Client: The target is a DUF503 domain-containing protein from an Omnitrophica bacterium: MFIGYLKVDIYIPYCHSLKEKRQIIARIKERLRNKFNVSVAEKPSDKWQRSELSFVCVNYTKSCLDEIMLKIEEYIRFHNDLHILDTQKEIL

The starting binder is a nanobody, numbered sequentially along its chain: QVQLVETGGGLVQAGGSLRLSCAASGSTSSIDKMGWFRQAPGKEREFVATITISDGSTYYADSVKGRFTISRDNGKNMVYLQMHSLKPEDTAIYYCAALREDDGDRGYLEIYWGQGTQVTVSS

The two are predicted to dock like this:
Amino acid sequence: MFIGYLKVDIYIPYCHSLKEKRQIIARIKERLRNKFNVSVAEKPSDKWQRSELSFVCVNYTKSCLDEIMLKIEEYIRFHNDLHILDTQKEIL
Amino acid sequence: QVQLVETGGGLVQAGGSLRLSCAASGSTSSIDKMGWFRQAPGKEREFVATITISDGSTYYADSVKGRFTISRDNGKNMVYLQMHSLKPEDTAIYYCAALREDDGDRGYLEIYWGQGTQVTVSS
Repeated sequence: MFIGYLKVDIYIPYCHSLKEKRQIIARIKERLRNKFNVSVAEKPSDKWQRSELSFVCVNYTKSCLDEIMLKIEEYIRFHNDLHILDTQKEIL
Repeated sequence: QVQLVETGGGLVQAGGSLRLSCAASGSTSSIDKMGWFRQAPGKEREFVATITISDGSTYYADSVKGRFTISRDNGKNMVYLQMHSLKPEDTAIYYCAALREDDGDRGYLEIYWGQGTQVTVSS
């Protein structure tokens, strides 16, 4: 059994408040949980134009974890109001 | 339910230009965003550009800003990627993609991909 871990550091150029960030991020988290069966958490921060999201999923094959992590990254990149600044991927 | 077909790829000299086209067919009325991704040999597929169908807003990867332009026709079934000042590092298979999100009770999320078109930039 393998554990996939993906961390994504996001810049939100048009976000103007912590409340607006929470709404944007809550929607992203909900859709990704529903699509990919992953656990997701945001690092607490008072910077409304930045968000750090961490994703965890389990699978018996490494290639399935790689595919899930790639699809999550592609979904985030498809949103032109979110810029990925950095990613960290690990399989444990 | 959505089919995407890319055309316009080919071989071009560095500094040259190409225009890629993507035709969407099927259940296209519910597409929220369309875009282009690319994959060079031995690399992960990377983002190039997106356009939001409802308002035409665009976003570009830093590596292509000022050189590439994404656009769509008024009929909303075609998306284009105009590429200028091409570099050897732009060599890749270019994929058209469409994001469909249904805002019903649970929501429906799907990303559709084309077959890809090869762009080769020689020095």

Where do they meet?

Consultant: On a helical face of the target that includes R31, K35, E74, Y75, R77 and F78, continuing into the loop around N80 and a strand carrying H83. The nanobody uses its CDR loops and part of its framework. Every structure and binding effect here is computed by a predictive model, and none is measured. Each variant is compared with the incumbent, the best design up to that point.

Client: Is binding gained or reduced with A97->R?

Consultant: Reduced, and sharply, in the prediction. A97 in CDR3 rests against the target's F78, and with arginine the model finds no reliable docking. A long, charged side chain probably cannot fit where a methyl group meets the ring.

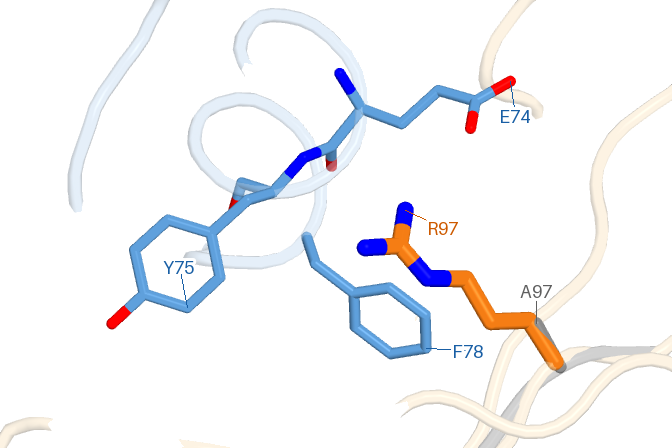
A97->R near target E74, Y75 and F78, with the old side chain gray, the new one orange and target residues blue. The close-ups each come from a single predicted structure, whose polar contacts are dashed; only those that persist from model to model count as bonds in the text.

Client: Would the I111->A variant bind less well than the incumbent?

Consultant: Yes, far less well, as modelled. I111 in CDR3 lies against the target's Y75 and F78, and alanine leaves the binding arrangement uncertain. Trimming the side chain presumably removes hydrophobic cover that those rings need.

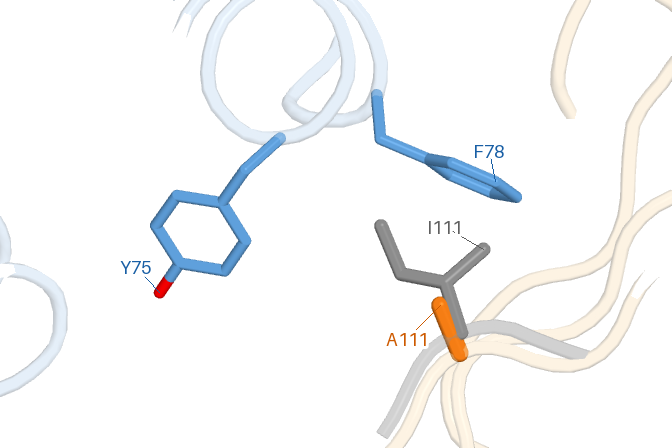
I111->A beside target Y75 and F78.

Client: How's binding affected by G35->V?

Consultant: Very negatively, by prediction. The binder's G35, in CDR1, only grazes the target's F78, and the valine variant has no convincing placement. Glycine's lack of a side chain may be what leaves room for the ring.

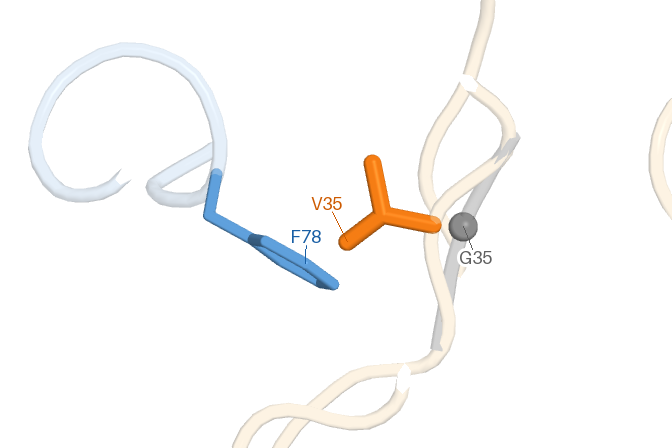
G35->V next to target F78.

Client: Predict the consequence of L99->P for target engagement.

Consultant: Probably stronger engagement, so this becomes the incumbent. In CDR3, leucine touches the target's Y75 and F78, while proline keeps only F78. The binder repositions, and its K33 gains hydrogen bonds to the backbone of target R77, H79 and L82. Binder E44 no longer sits near the like-charged target E73, although binder T52 and Y59 lose touch with target N80. The benefit may come from this new seating more than from proline's own contact.

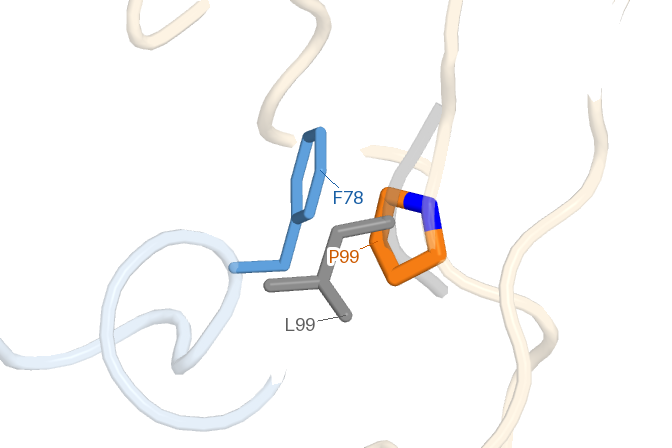
L99->P beside target F78.

Client: Is the G104->A variant worse at binding than the incumbent?

Consultant: No, they're predicted to be comparable, and glycine stays. Neither residue at this CDR3 position holds on to the target. Nearby, binder R106 reaches target N80 and D81, and binder Y108 replaces L109 against target Y75, with no clear net benefit.

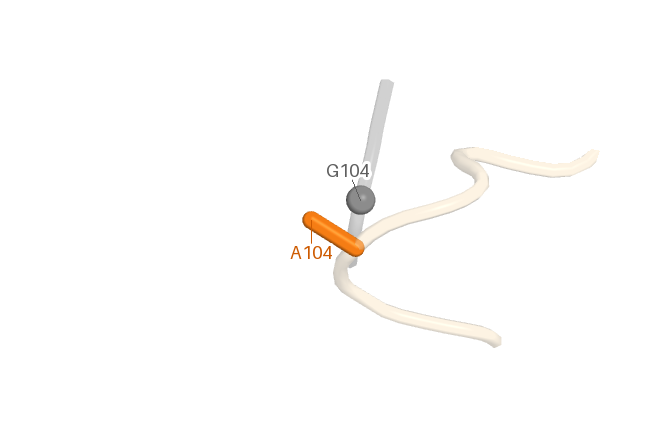
G104->A, with no target residue close enough to draw.

Client: Is the R106->I variant going to bind the target worse?

Consultant: Yes, worse, the model suggests. Neither arginine nor isoleucine at this CDR3 position makes a lasting target contact. Binder Y59 loses its contact with target L85, but that does little to explain the decline.

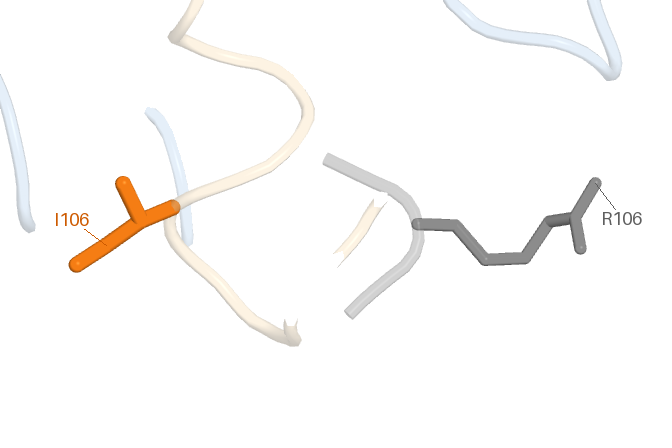
R106->I, with no target residue within drawing range.

Client: Is binding gained or reduced with D55->I?

Consultant: Reduced, as computed. D55 in CDR2 hydrogen-bonds to the target's Y14, whereas isoleucine merely leans against it. Nonpolar contact seems a poor substitute for a polar partner to that tyrosine.

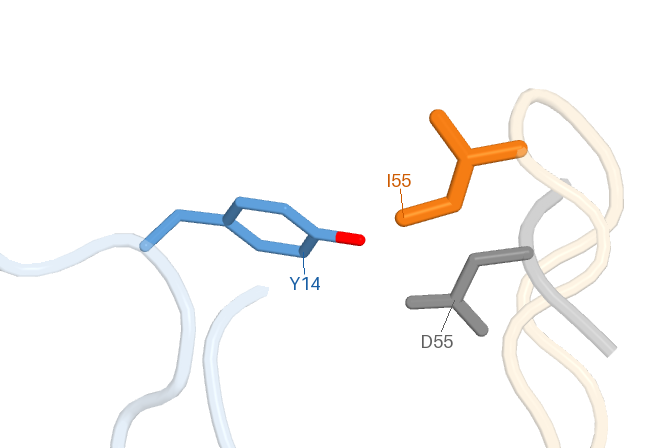
D55->I beside target Y14.

Client: Would the A97->W variant bind less well than the incumbent?

Consultant: Yes, it's expected to bind much less well. Alanine's fit against the target's F78 gives way to a complex the model cannot settle. Since both a charged and an aromatic replacement fare badly, size is the likely problem.

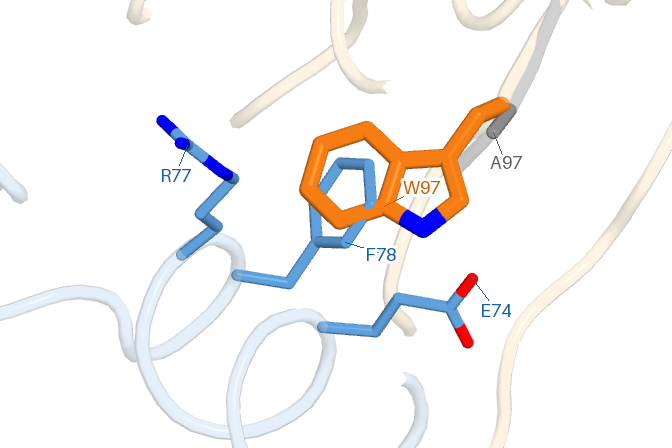
A97->W near target E74, R77 and F78.

Client: How's binding affected by R106->K?

Consultant: It isn't, really, in the prediction, so arginine stays. Lysine brushes the target's R31, where arginine has no regular partner. Binder Y59 again loses target L85, so that loss alone is unlikely to account for the isoleucine result. This position may prefer a long, positive side chain.

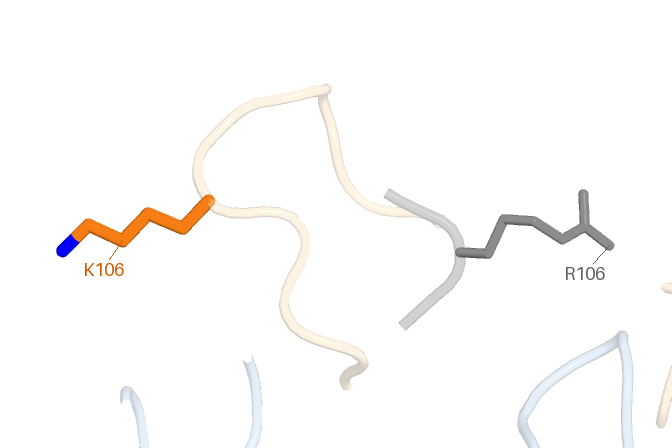
R106->K, with no target residue near enough to show.

Client: Predict the consequence of D32->N for target engagement.

Consultant: Probably stronger engagement, and N32 joins P99 in the incumbent. This CDR1 position only skims the target's N80, before and after. The substitution removes a negative charge while keeping the shape, and binder framework residue F37 gains contact with target R77. The local contacts don't reveal why it helps.

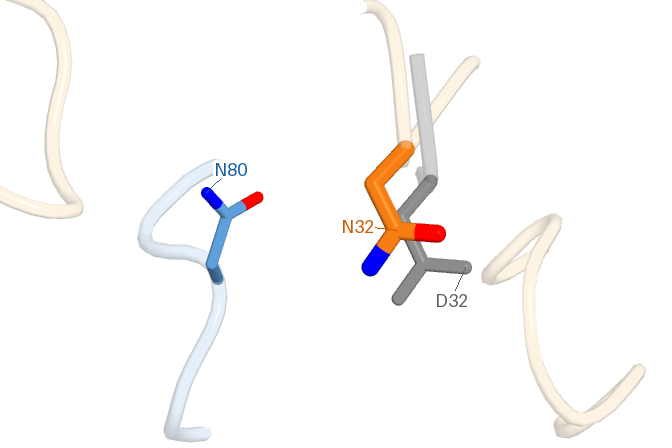
D32->N near target N80.

Client: Is the L109->F variant worse at binding than the incumbent?

Consultant: No, it's predicted to be far better, and it becomes the incumbent. Leucine in CDR3 reaches the target's K35 and Y75; phenylalanine keeps those and adds R31, L32 and F36. The larger ring appears to fill a patch formed by hydrophobic and aromatic residues and the nonpolar stems of arginine and lysine. Binder D105 also gains a salt bridge to target R27, and binder R106 now meets target N80.

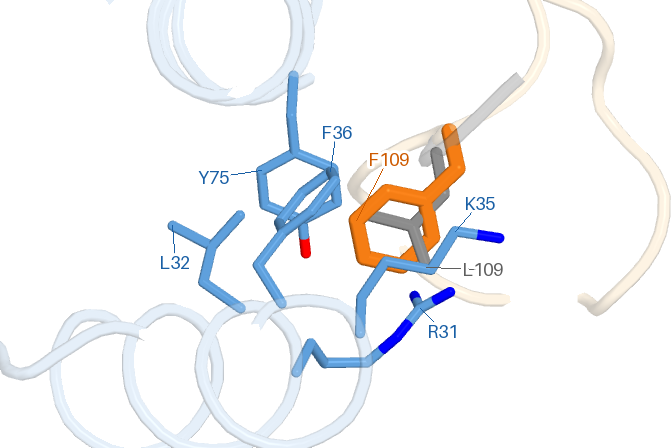
L109->F among target R31, L32, K35, F36 and Y75.

Client: Is the F109->Y variant going to bind the target worse?

Consultant: Yes, much worse, as modelled. Tyrosine leaves phenylalanine's patch, lying instead against target F78 and H79 and hydrogen-bonding to N80. Binder Y108 gives up its own bond to N80 and moves to target K35 and Y75. Binder R106 loses its backbone bond to target N80 and its salt bridge to D81. The added hydroxyl seems hard to accommodate in the patch, which would explain the rearranged loop.

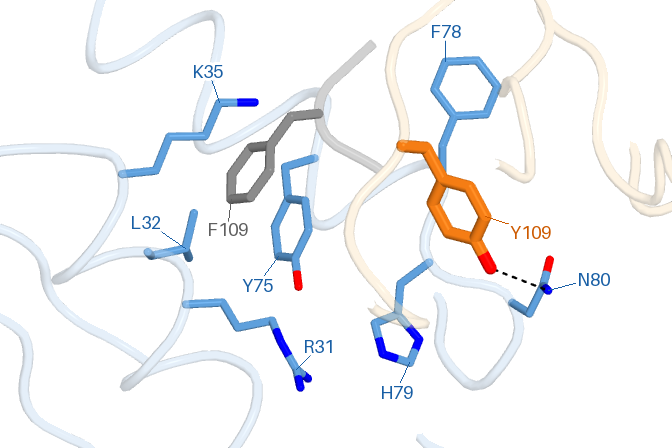
F109->Y with target R31, L32, K35, Y75, F78, H79 and N80.

Client: Is binding gained or reduced with R106->P?

Consultant: Greatly reduced, according to the model. In this incumbent, R106 lies along target H79, N80 and D81, with a backbone-to-backbone hydrogen bond to N80 and a salt bridge to D81. Proline keeps none of this, and binder D105 loses its salt bridge to target R31. Binder G107 and F109 find new contacts, evidently without compensating. Proline has no charge or backbone NH and restricts the loop's shape, any of which could matter.

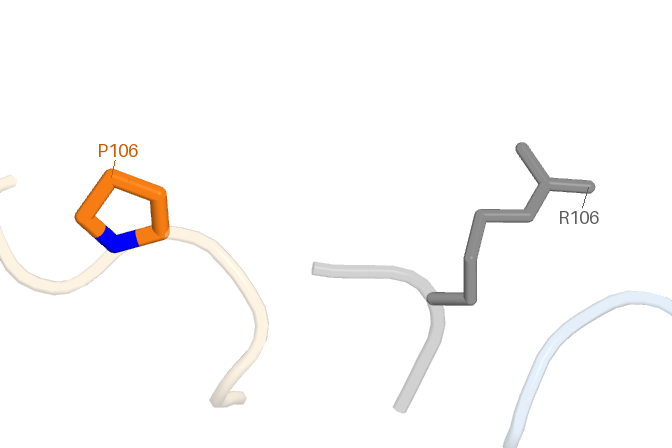
R106->P, with no target residue close enough to appear.

Client: Would the P99->L variant bind less well than the incumbent?

Consultant: Yes, less well, by prediction. Leucine regains target Y75 alongside F78, and binder T52 recovers its hydrogen bond to target N80. But the binder moves, and its K33 loses the bonds to the backbone of target R77, H79 and L82. This reversal supports the idea that proline helps by seating K33.

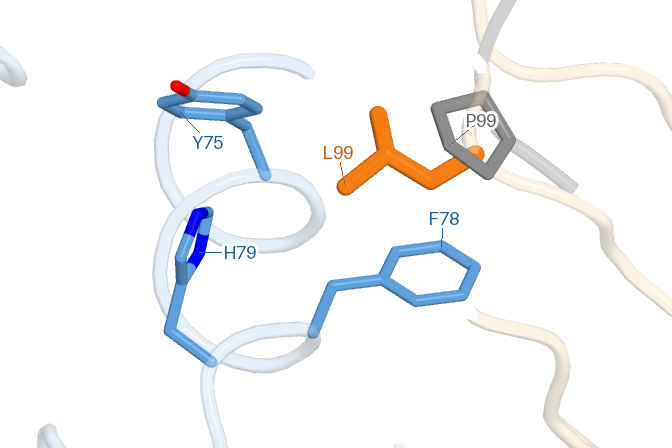
P99->L beside target Y75, F78 and H79.

Client: How's binding affected by Y59->F?

Consultant: Hardly at all, as computed, and tyrosine is kept. Either ring at this CDR2 position rests on the target's H83 and L85, so the hydroxyl looks dispensable. Binder I111 loses contact with target E74 at no evident cost.

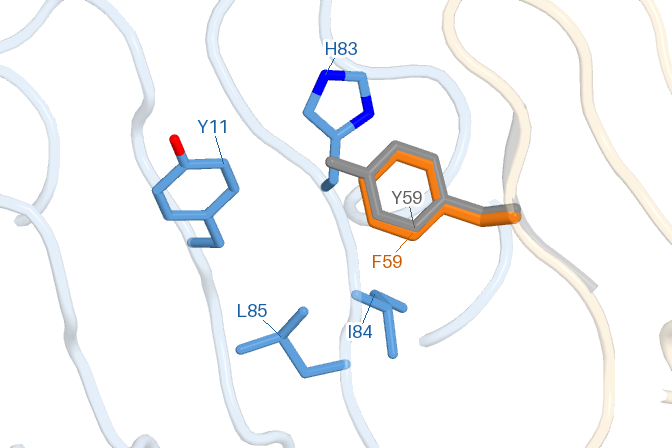
Y59->F near target Y11, H83, I84 and L85.

Client: Predict the consequence of F109->Q for target engagement.

Consultant: Probably much weaker engagement. Glutamine forms no persistent contact, abandoning the patch from target R31 to F36 and Y75. Binder D105 also loses its salt bridge to target R27, and binder R106 lets go of target N80. Together with the leucine and tyrosine results, this suggests the patch favors a large side chain without a polar tip.

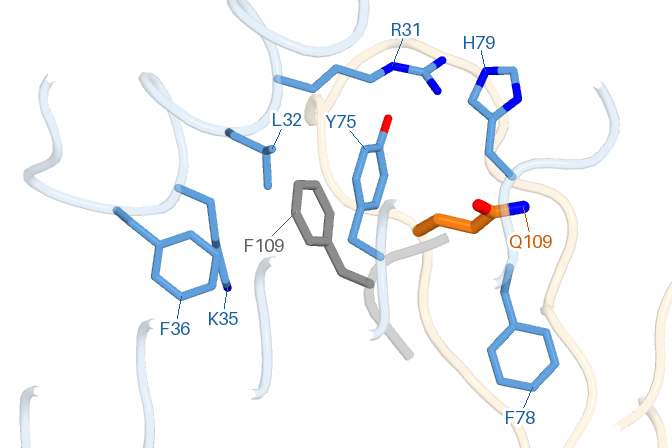
F109->Q with target R31, L32, K35, F36, Y75, F78 and H79.

Client: Is the G107->V variant worse at binding than the incumbent?

Consultant: Yes, far worse, in the prediction. G107 in CDR3 hydrogen-bonds through its backbone to the target's R31, and valine disengages. Binder R106 loses target N80, and binder F37 loses target R77. The loop may need a bend that glycine allows and branched valine resists.

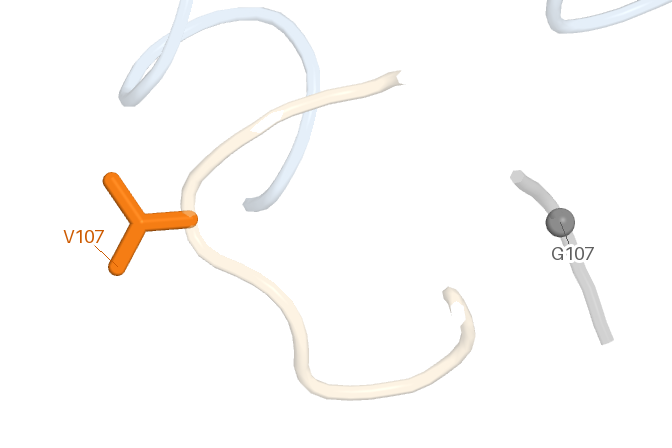
G107->V, with no target residue in drawing range.

Client: Is the K33->T variant going to bind the target worse?

Consultant: Yes, it's expected to be much worse. K33 in CDR1 lies against target F78 and bonds to the backbone of R77, H79 and L82; with threonine, no dependable complex emerges. Lysine's positive tip suits the backbone carbonyls exposed where a helix ends, and threonine is probably too short to reach them.

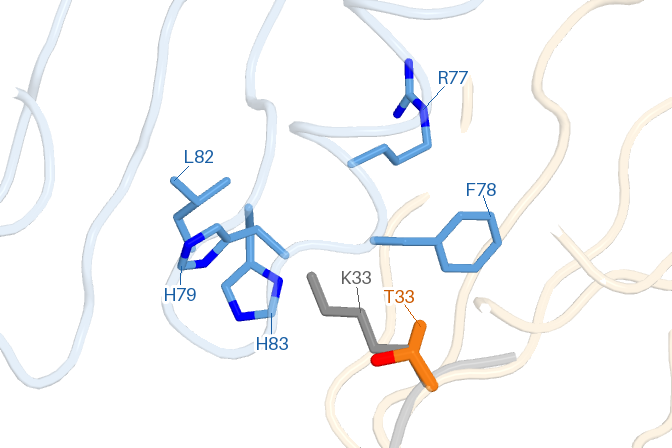
K33->T near target R77, F78, H79, L82 and H83.

Client: Which design comes out best overall?

Consultant: The one carrying D32->N, L99->P and L109->F, predicted to bind far better than the start and modelled with a confident interface: QVQLVETGGGLVQAGGSLRLSCAASGSTSSINKMGWFRQAPGKEREFVATITISDGSTYYADSVKGRFTISRDNGKNMVYLQMHSLKPEDTAIYYCAAPREDDGDRGYFEIYWGQGTQVTVSS

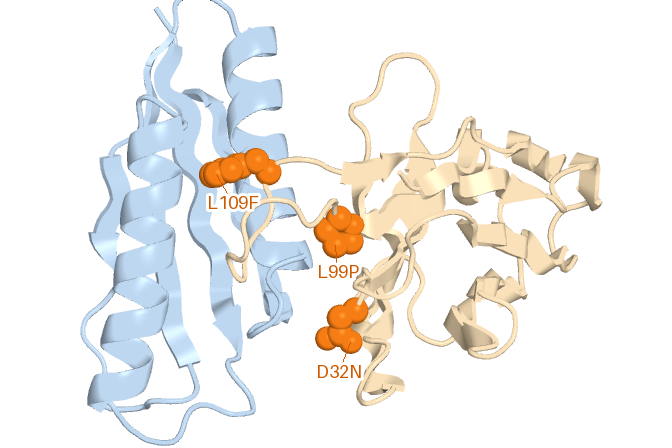
The whole final complex, with the target pale blue, the binder pale orange and the side chains that differ from the start as orange spheres.

Client: What does this target want from a binder?

Consultant: The predictions favor a close fit around target F78: glycine at binder position 35, a small side chain at 97, proline at 99 and hydrophobic bulk at 111. They favor lysine at binder position 33, reaching the target backbone just beyond that ring, and phenylalanine at 109, filling the patch of target R31, L32, K35, F36 and Y75.

Around these anchors, the favored binder has a flexible G107 and polar partners: D55 for target Y14, D105 for target R27 and R31, and R106 for target N80 and D81. Asparagine is preferred to aspartate at binder position 32, while either tyrosine or phenylalanine serves at 59.

The predictions argue against crowding target F78, shortening binder K33 or I111, putting a polar tip at 109, or constraining CDR3 with proline at 106 or valine at 107.